A binder for this site on a bacterial nucleotidyltransferase domain-containing protein faces a mixed chemical problem. The target presents a helix whose hydrophobic side chains lie among lysines and an arginine, and nearby a cluster of aspartates, so one small protein must accommodate nonpolar, positive and negative surfaces together. All structures and binding outcomes here are computed predictions, and none comes from an assay.

Target sequence: MAAQMSGDFSGTNVIDQKFIDDVVERLVKIEPAKIILFGSYADGTAHADSDVDILVIKTSVGSKIKEMIAARKLLKGLKKPFDVIVTTIAEFEFYRNQVNSVHHAADKSGHLIYGR

Starting minibinder, 76 residues: SPLSKRTQKKLAEFLEEAEREGNLRMYAAFESPDVIAYITKEDIEEFLEITEEYGGERRARKIAVLRRILEILDEE

Each candidate is made from the parent, the best design so far, and its mutations are carried forward only if it ranks higher.

The first candidate carries I44L in the binder's fourth helix, where Ile44 rests against the target's Ile65. The ranking is essentially unchanged. Leucine makes no lasting contact with the target, which suggests that the original contact contributes little.

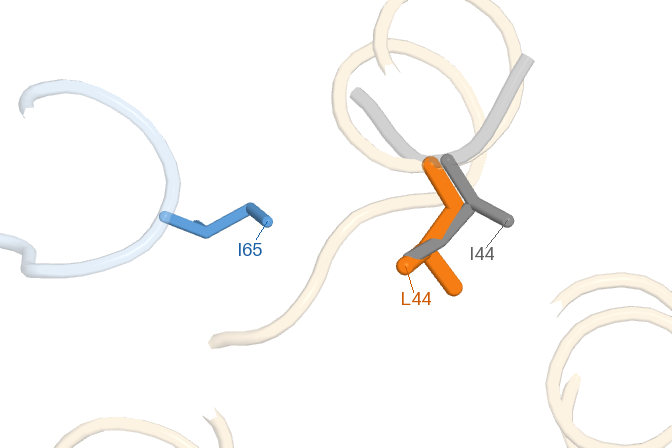
I44L is shown near target Ile65, with the old side chain gray, the new one orange and the target's residues blue. In every panel, a dashed line is a polar contact in that particular model; a bond that most other predictions lack is treated as absent in the text.

D43T, in the same helix, replaces an aspartate that touches target Ile65 and forms a salt bridge with target Lys66. It is predicted to impair binding. Threonine still meets Ile65 but has no charge to offer the lysine, so the missing ion pair is a plausible cost.

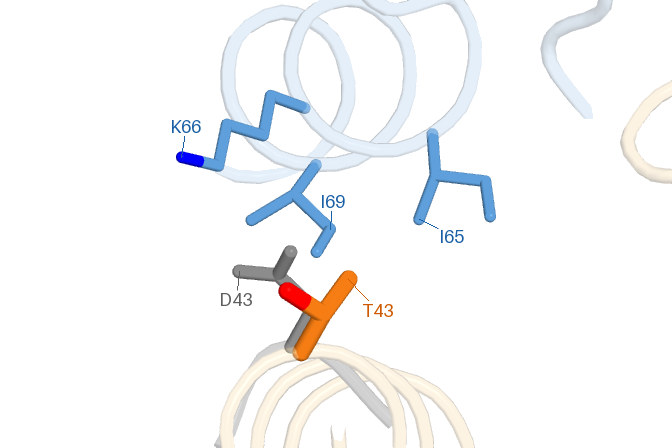
D43T is shown with target Ile65, Lys66 and Ile69.

S32Q and D43E come together, changing that aspartate and a loop serine that grazes target Lys64 and Glu91. The candidate ranks level with the parent. Gln32 hydrogen-bonds to target Lys64, while Glu43 lies against target Ile65 and Lys66 without the salt bridge. A nearby negative charge may be enough, or the new hydrogen bond may offset a loss.

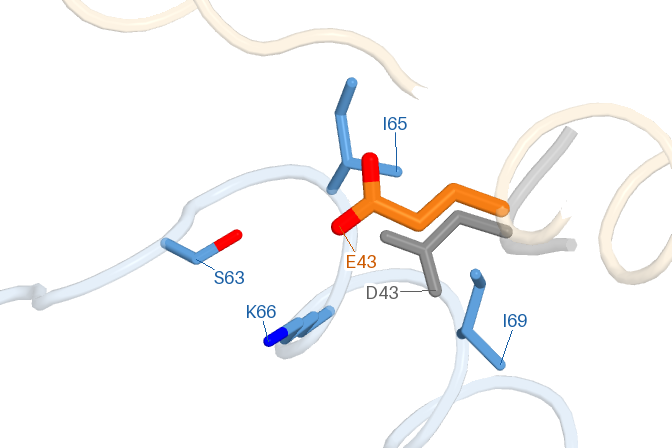
D43E is shown with target Ser63, Ile65, Lys66 and Ile69.

The next candidate combines G56D and R58Y. The binder's loop residue Gly56 skims target Asp49, Asp51 and Pro81, and its Arg58, in the fifth helix, forms salt bridges with target Asp51, Asp53 and Asp83. The calculation disfavors the pair. Asp56 finds no steady partner, and Tyr58 lies against target Asp49. Removing a positive charge and adding a negative one beside an acidic cluster probably hurts, though the two effects cannot be separated.

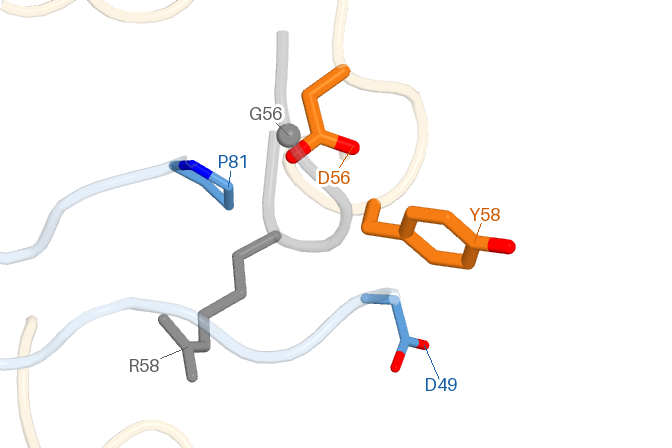
R58Y and G56D are shown with target Asp49 and Pro81, the old binder overlaid on the new pose.

F47L alters a fourth-helix phenylalanine that sits on target Met68 and Ile69. The predicted effect is neutral. Leucine reaches both residues, so an aromatic ring does not appear essential for covering this patch.

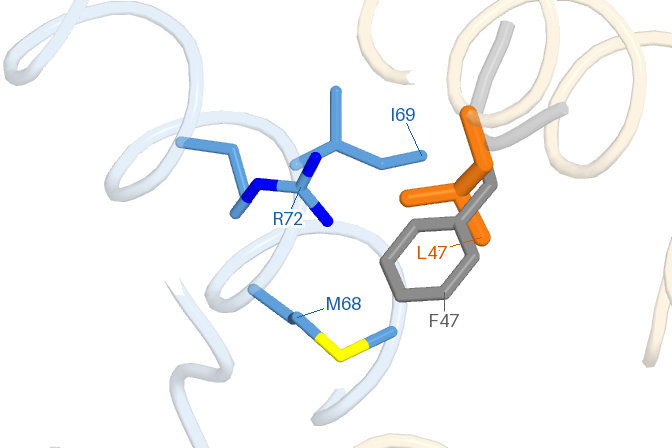
F47L is shown with target Met68, Ile69 and Arg72.

L24F and E31L both fall in the binder's second helix, where Leu24 touches target Asn100, and Glu31 touches target Tyr95 close to the like charge of target Glu91. The ranking hardly moves. Neither new side chain holds a target contact, and relief of charge repulsion may balance the lost packing.

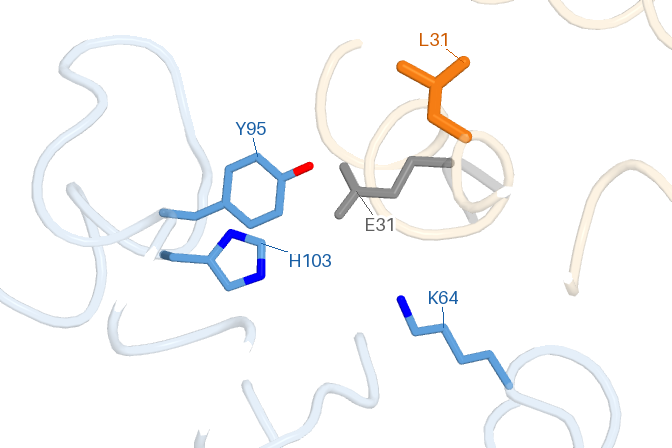
E31L is shown with target Lys64, Tyr95 and His103.

F47Y adds a hydroxyl to the binder ring that covers target Met68 and Ile69. It is predicted to improve binding, and this candidate becomes the parent. Tyrosine keeps the same partners, so the contacts do not explain the gain. A ring with a polar tip may suit a hydrophobic patch bordered by charges.

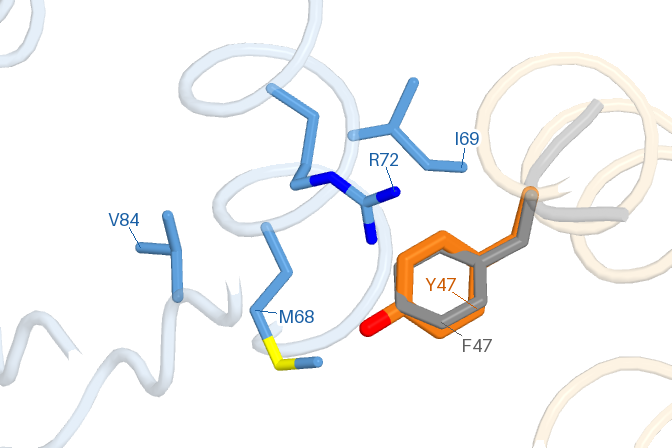
F47Y is shown with target Met68, Ile69, Arg72 and Val84.

R25N is paired with Y38E. In this parent, Arg25 in the second helix forms a salt bridge with target Asp53 and touches target Asp83, while Tyr38 in the third helix has no stable target contact. The candidate ranks lower. Asn25 hydrogen-bonds to target Asp53, and Glu38 also stays clear of the target. The cost could come from the lost salt bridge or from an effect of Glu38 on the binder's own fold or charge.

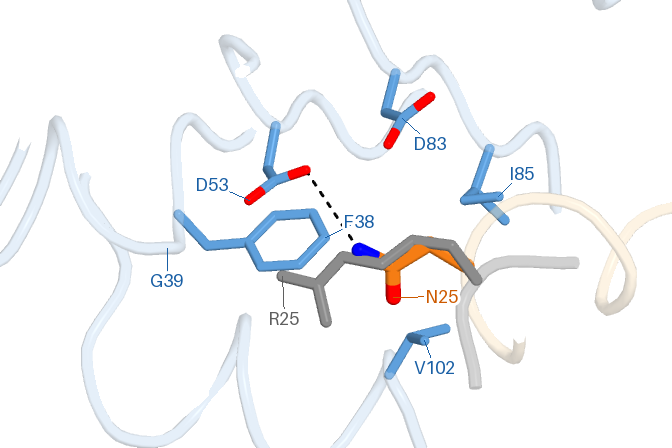
R25N is shown with target Phe38, Asp53, Asp83, Ile85 and Val102.

R25N appears again, now with K62N. The binder's Lys62, in the fifth helix, pairs with target Asp51 and Asp83 but also lies near the positive target Arg72. The predicted effect is positive, and both mutations enter the parent. Asn25 hydrogen-bonds to target Asp53 and Asp83, while Asn62 only brushes Asp83. Binder Thr51, the Gly56 backbone and Glu57 gain hydrogen bonds to target Arg72, Asp51 and His47, respectively. Removing the repulsion near Arg72 may let this region settle, although neither mutation is tested alone.

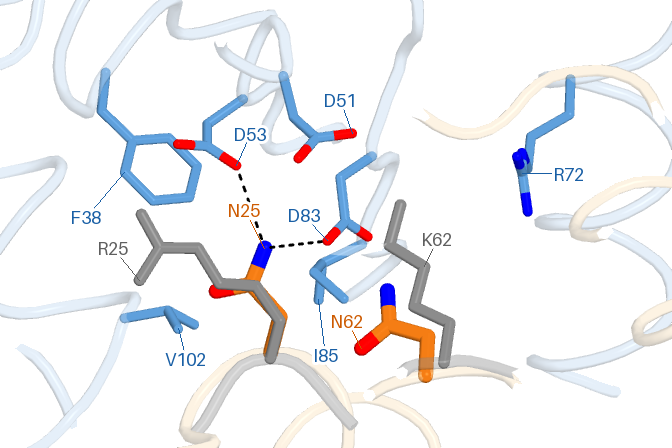
R25N and K62N are shown with target Asp51, Asp53, Arg72, Asp83 and their neighbors.

S32P and E46I change the loop serine near target Lys64 and Glu91, and a fourth-helix glutamate that touches target Ile69 and pairs with target Lys73. The calculation shows no clear preference. Pro32 stays peripheral, and Ile46 keeps the Ile69 contact without the salt bridge. New backbone hydrogen bonds from binder Ala28 and Glu31 to target Lys64 may compensate.

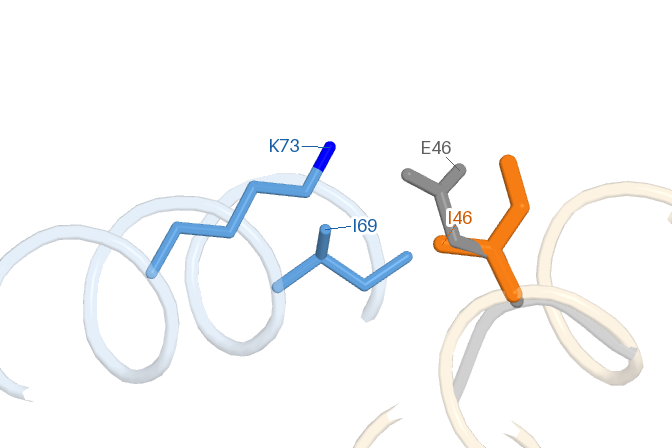
E46I is shown with target Ile69 and Lys73.

I50D puts a carboxylate in the fourth helix, where isoleucine lies across target Ile69, Arg72 and Lys73. It ranks worse. Asp50 gains salt bridges to target Arg72 and Lys76 but gives up the contacts with Ile69 and Lys73. Ion pairs must pay for displacing water from their charges, and these probably return less than the nonpolar packing they replace.

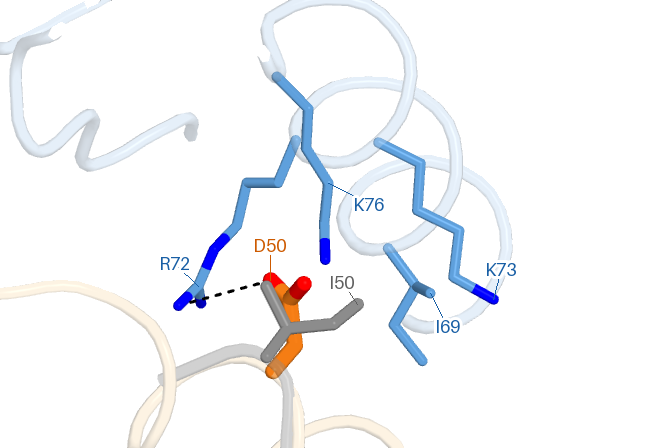
I50D is shown with target Ile69, Arg72, Lys73 and Lys76.

L24F is now made alone, in a parent whose Leu24 only grazes target Asn100 and Val102. The predicted effect is negative. Phe24 packs against Val102, so the contacts offer no clear cause. The earlier neutral result with this mutation involves both E31L and a different parent, either of which could account for the difference.

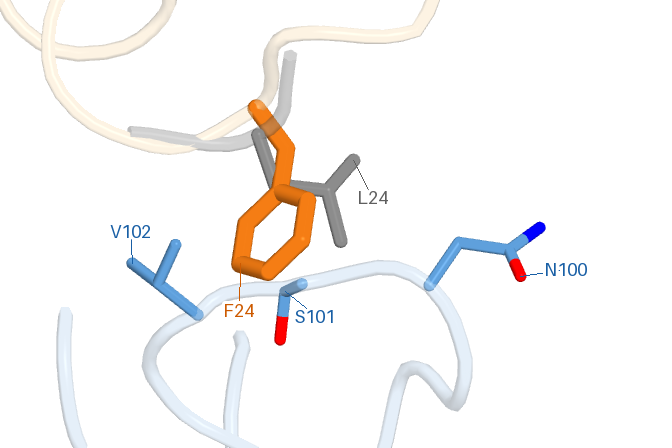
L24F is shown with target Asn100, Ser101 and Val102.

Y47R and E53R place two arginines on the fourth helix. The parent's Tyr47 contacts target Ile65, Met68, Ile69 and Arg72, and its Glu53 pairs with target Lys76. The candidate ranks far lower. Arg47 leaves the hydrophobic patch for a salt bridge with target Asp83, Arg53 has no lasting partner, and binder Ile50 loses part of its packing. Uncovering the patch while adding positive charge opposite a basic helix is the likely combined cause.

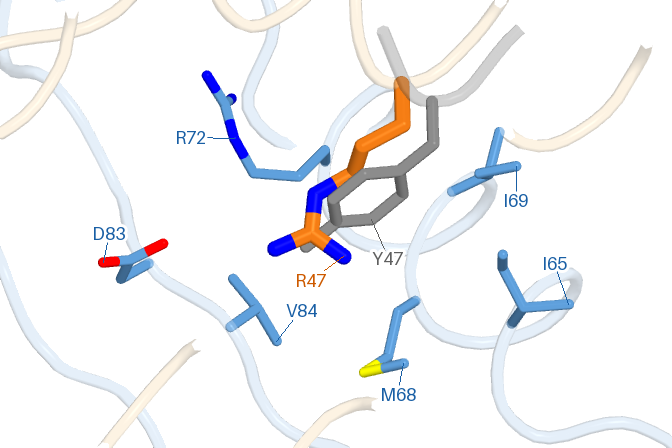
Y47R is shown with target Ile65, Met68, Ile69, Arg72, Asp83 and Val84.

I39M and I50L exchange two binder isoleucines, one in a loop at the edge of target Ile65 and the other on target Ile69, Arg72 and Lys73. The calculation favors this candidate, making it the parent. Met39 remains marginal, while Leu50 keeps the old partners and adds a hydrogen bond with Arg72 involving the backbone. Binder Tyr54 gains a hold on target Lys79, although binder Tyr47 and Thr51 lose contacts. Leucine's different branching and greater helix propensity may help seat this segment, but Met39 could also contribute.

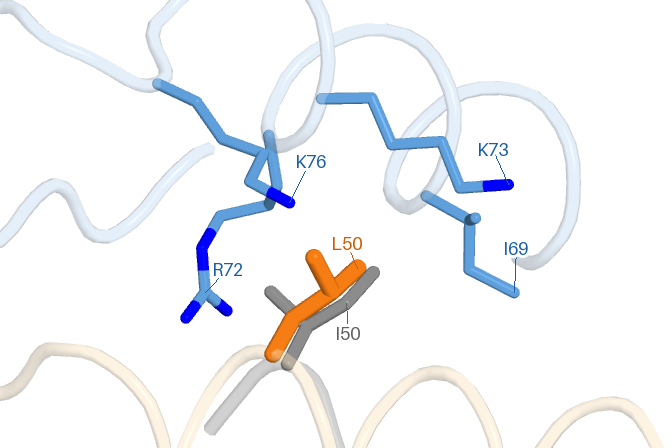
I50L is shown with target Ile69, Arg72, Lys73 and Lys76.

R58K changes the binder arginine that bridges target Asp51, Asp53 and Asp83. It is predicted to impair binding. Lysine still touches Asp51 but forms none of those salt bridges. Charge alone seems insufficient, probably because arginine's broad guanidinium group can engage several carboxylates in a way that lysine's amine cannot.

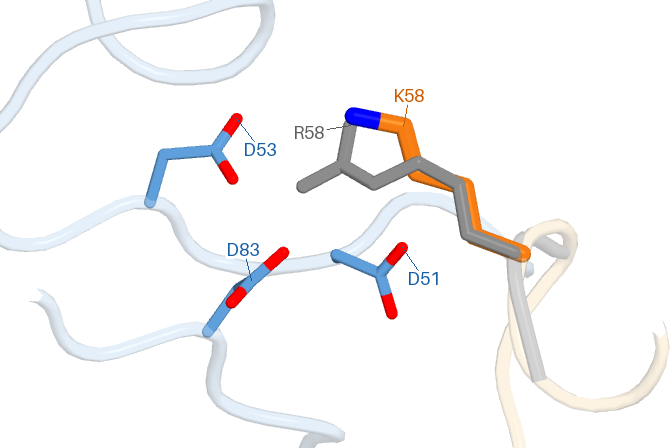
R58K is shown with target Asp51, Asp53 and Asp83.

F30W comes with E57K. The binder's Phe30, in the second helix, rests on target Ile65, and its loop residue Glu57 hydrogen-bonds to target His47 and, backbone to backbone, to target Asp49. The predicted effect is strongly negative. Trp30 reaches target Ile65 and Met68, but Lys57 loses both hydrogen bonds, and binder Ala28 comes away from target Ile85 and Val102. A released loop, a helix displaced by the larger ring, or both could be responsible.

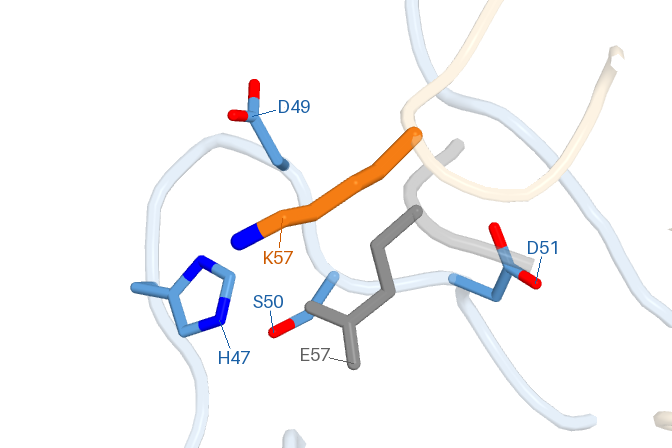
E57K is shown with target His47, Asp49, Ser50 and Asp51.

A29G and E46V alter a second-helix alanine on target Met68 and the glutamate that meets target Ile69 and Lys73. This candidate ranks worse. Gly29 makes only glancing contacts, and Val46 retains Ile69 alone. Since the same salt bridge disappears without net penalty in the E46I candidate, suspicion falls on glycine, which removes a packing methyl group and tends to loosen helices. Valine, also a modest helix former, may share the blame.

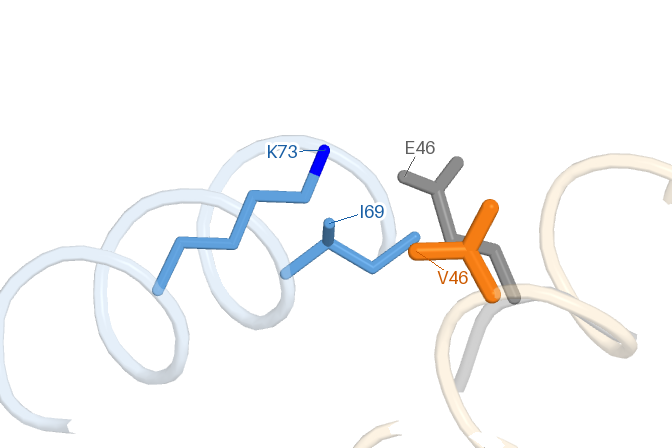
E46V is shown with target Ile69 and Lys73.

V35F and G56A enlarge a third-helix valine lying on target Lys64 and Ile65, and the loop glycine near target Asp49, Asp51 and Pro81. The pair is heavily disfavored by the calculation. Phe35 keeps the same partners and Ala56 meets Pro81, but binder Glu57 loses its bond to target His47 and approaches the like charge of Asp51. The loop may need glycine's backbone freedom, though crowding by Phe35 is also possible.

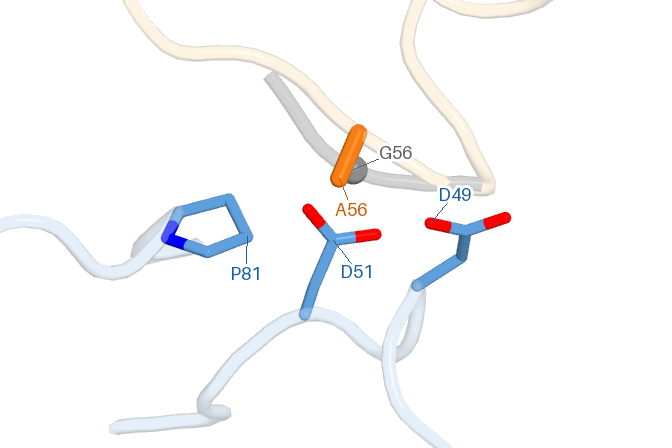
G56A is shown with target Asp49, Asp51 and Pro81.

F30N substitutes a small amide for the binder ring on target Ile65. It ranks far worse. Asn30 instead touches and hydrogen-bonds to target Tyr95, and binder Ala29 loses target Met68. This single mutation suggests that the ring holds the second helix against the hydrophobic patch, a role the new hydrogen bond does not fill.

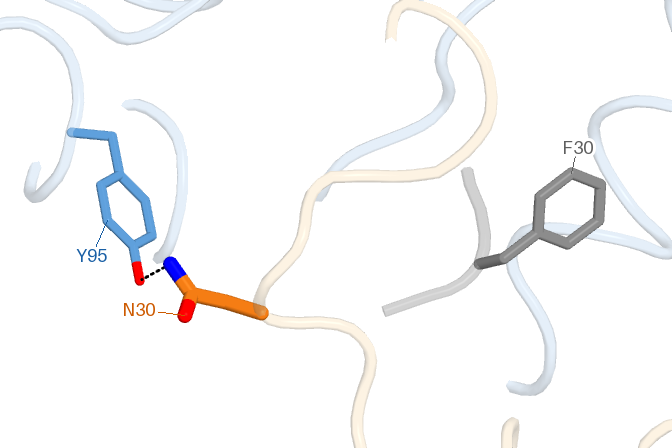
F30N is shown with target Tyr95, the old binder overlaid on the new pose.

The best design is therefore the I39M and I50L candidate, which also inherits F47Y, R25N and K62N. It ranks far higher than the start, and its interface is predicted with confidence.

Final sequence: SPLSKRTQKKLAEFLEEAEREGNLNMYAAFESPDVIAYMTKEDIEEYLELTEEYGGERRARNIAVLRRILEILDEE

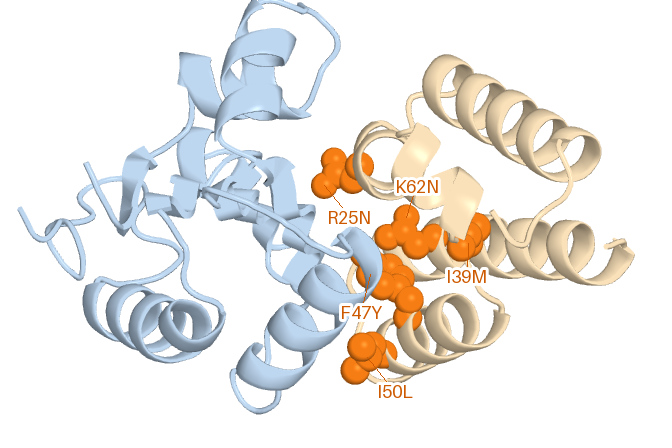
The whole final complex shows the target in pale blue and the binder in pale orange, with side chains that differ from the start as orange spheres.

The predictions favor a binder that covers target Ile65, Met68 and Ile69 with largely nonpolar side chains. Binder Phe30, Ala29, Tyr47 and Leu50 supply that cover, with Val35 alongside and Ala28 reaching target Ile85 and Val102. Single mutations support phenylalanine over asparagine at position 30, tyrosine over phenylalanine at 47, and an aliphatic side chain over aspartate at 50. Around this core, binder Asp43, Glu46 and Glu53 pair with target Lys66, Lys73 and Lys76. An acid appears useful at position 43, while the one at 46 seems more replaceable.

At the target's aspartate cluster, the calculation prefers arginine at binder position 58, accompanied by neutral asparagines at 25 and 62, which are favored as a pair. It also favors designs that keep the binder loop of Tyr54, Gly56 and Glu57, which runs from target Lys79 and Pro81 across to target His47 and Asp49.

The changes to avoid, by these predictions, are trading core packing for a salt bridge or hydrogen bond, treating lysine as equivalent to binder Arg58, and placing phenylalanine alone at binder position 24. Paired mutations add more tentative warnings against positive charge facing the target's basic helix, glycine at binder position 29, and substitutions at binder Gly56 or Glu57.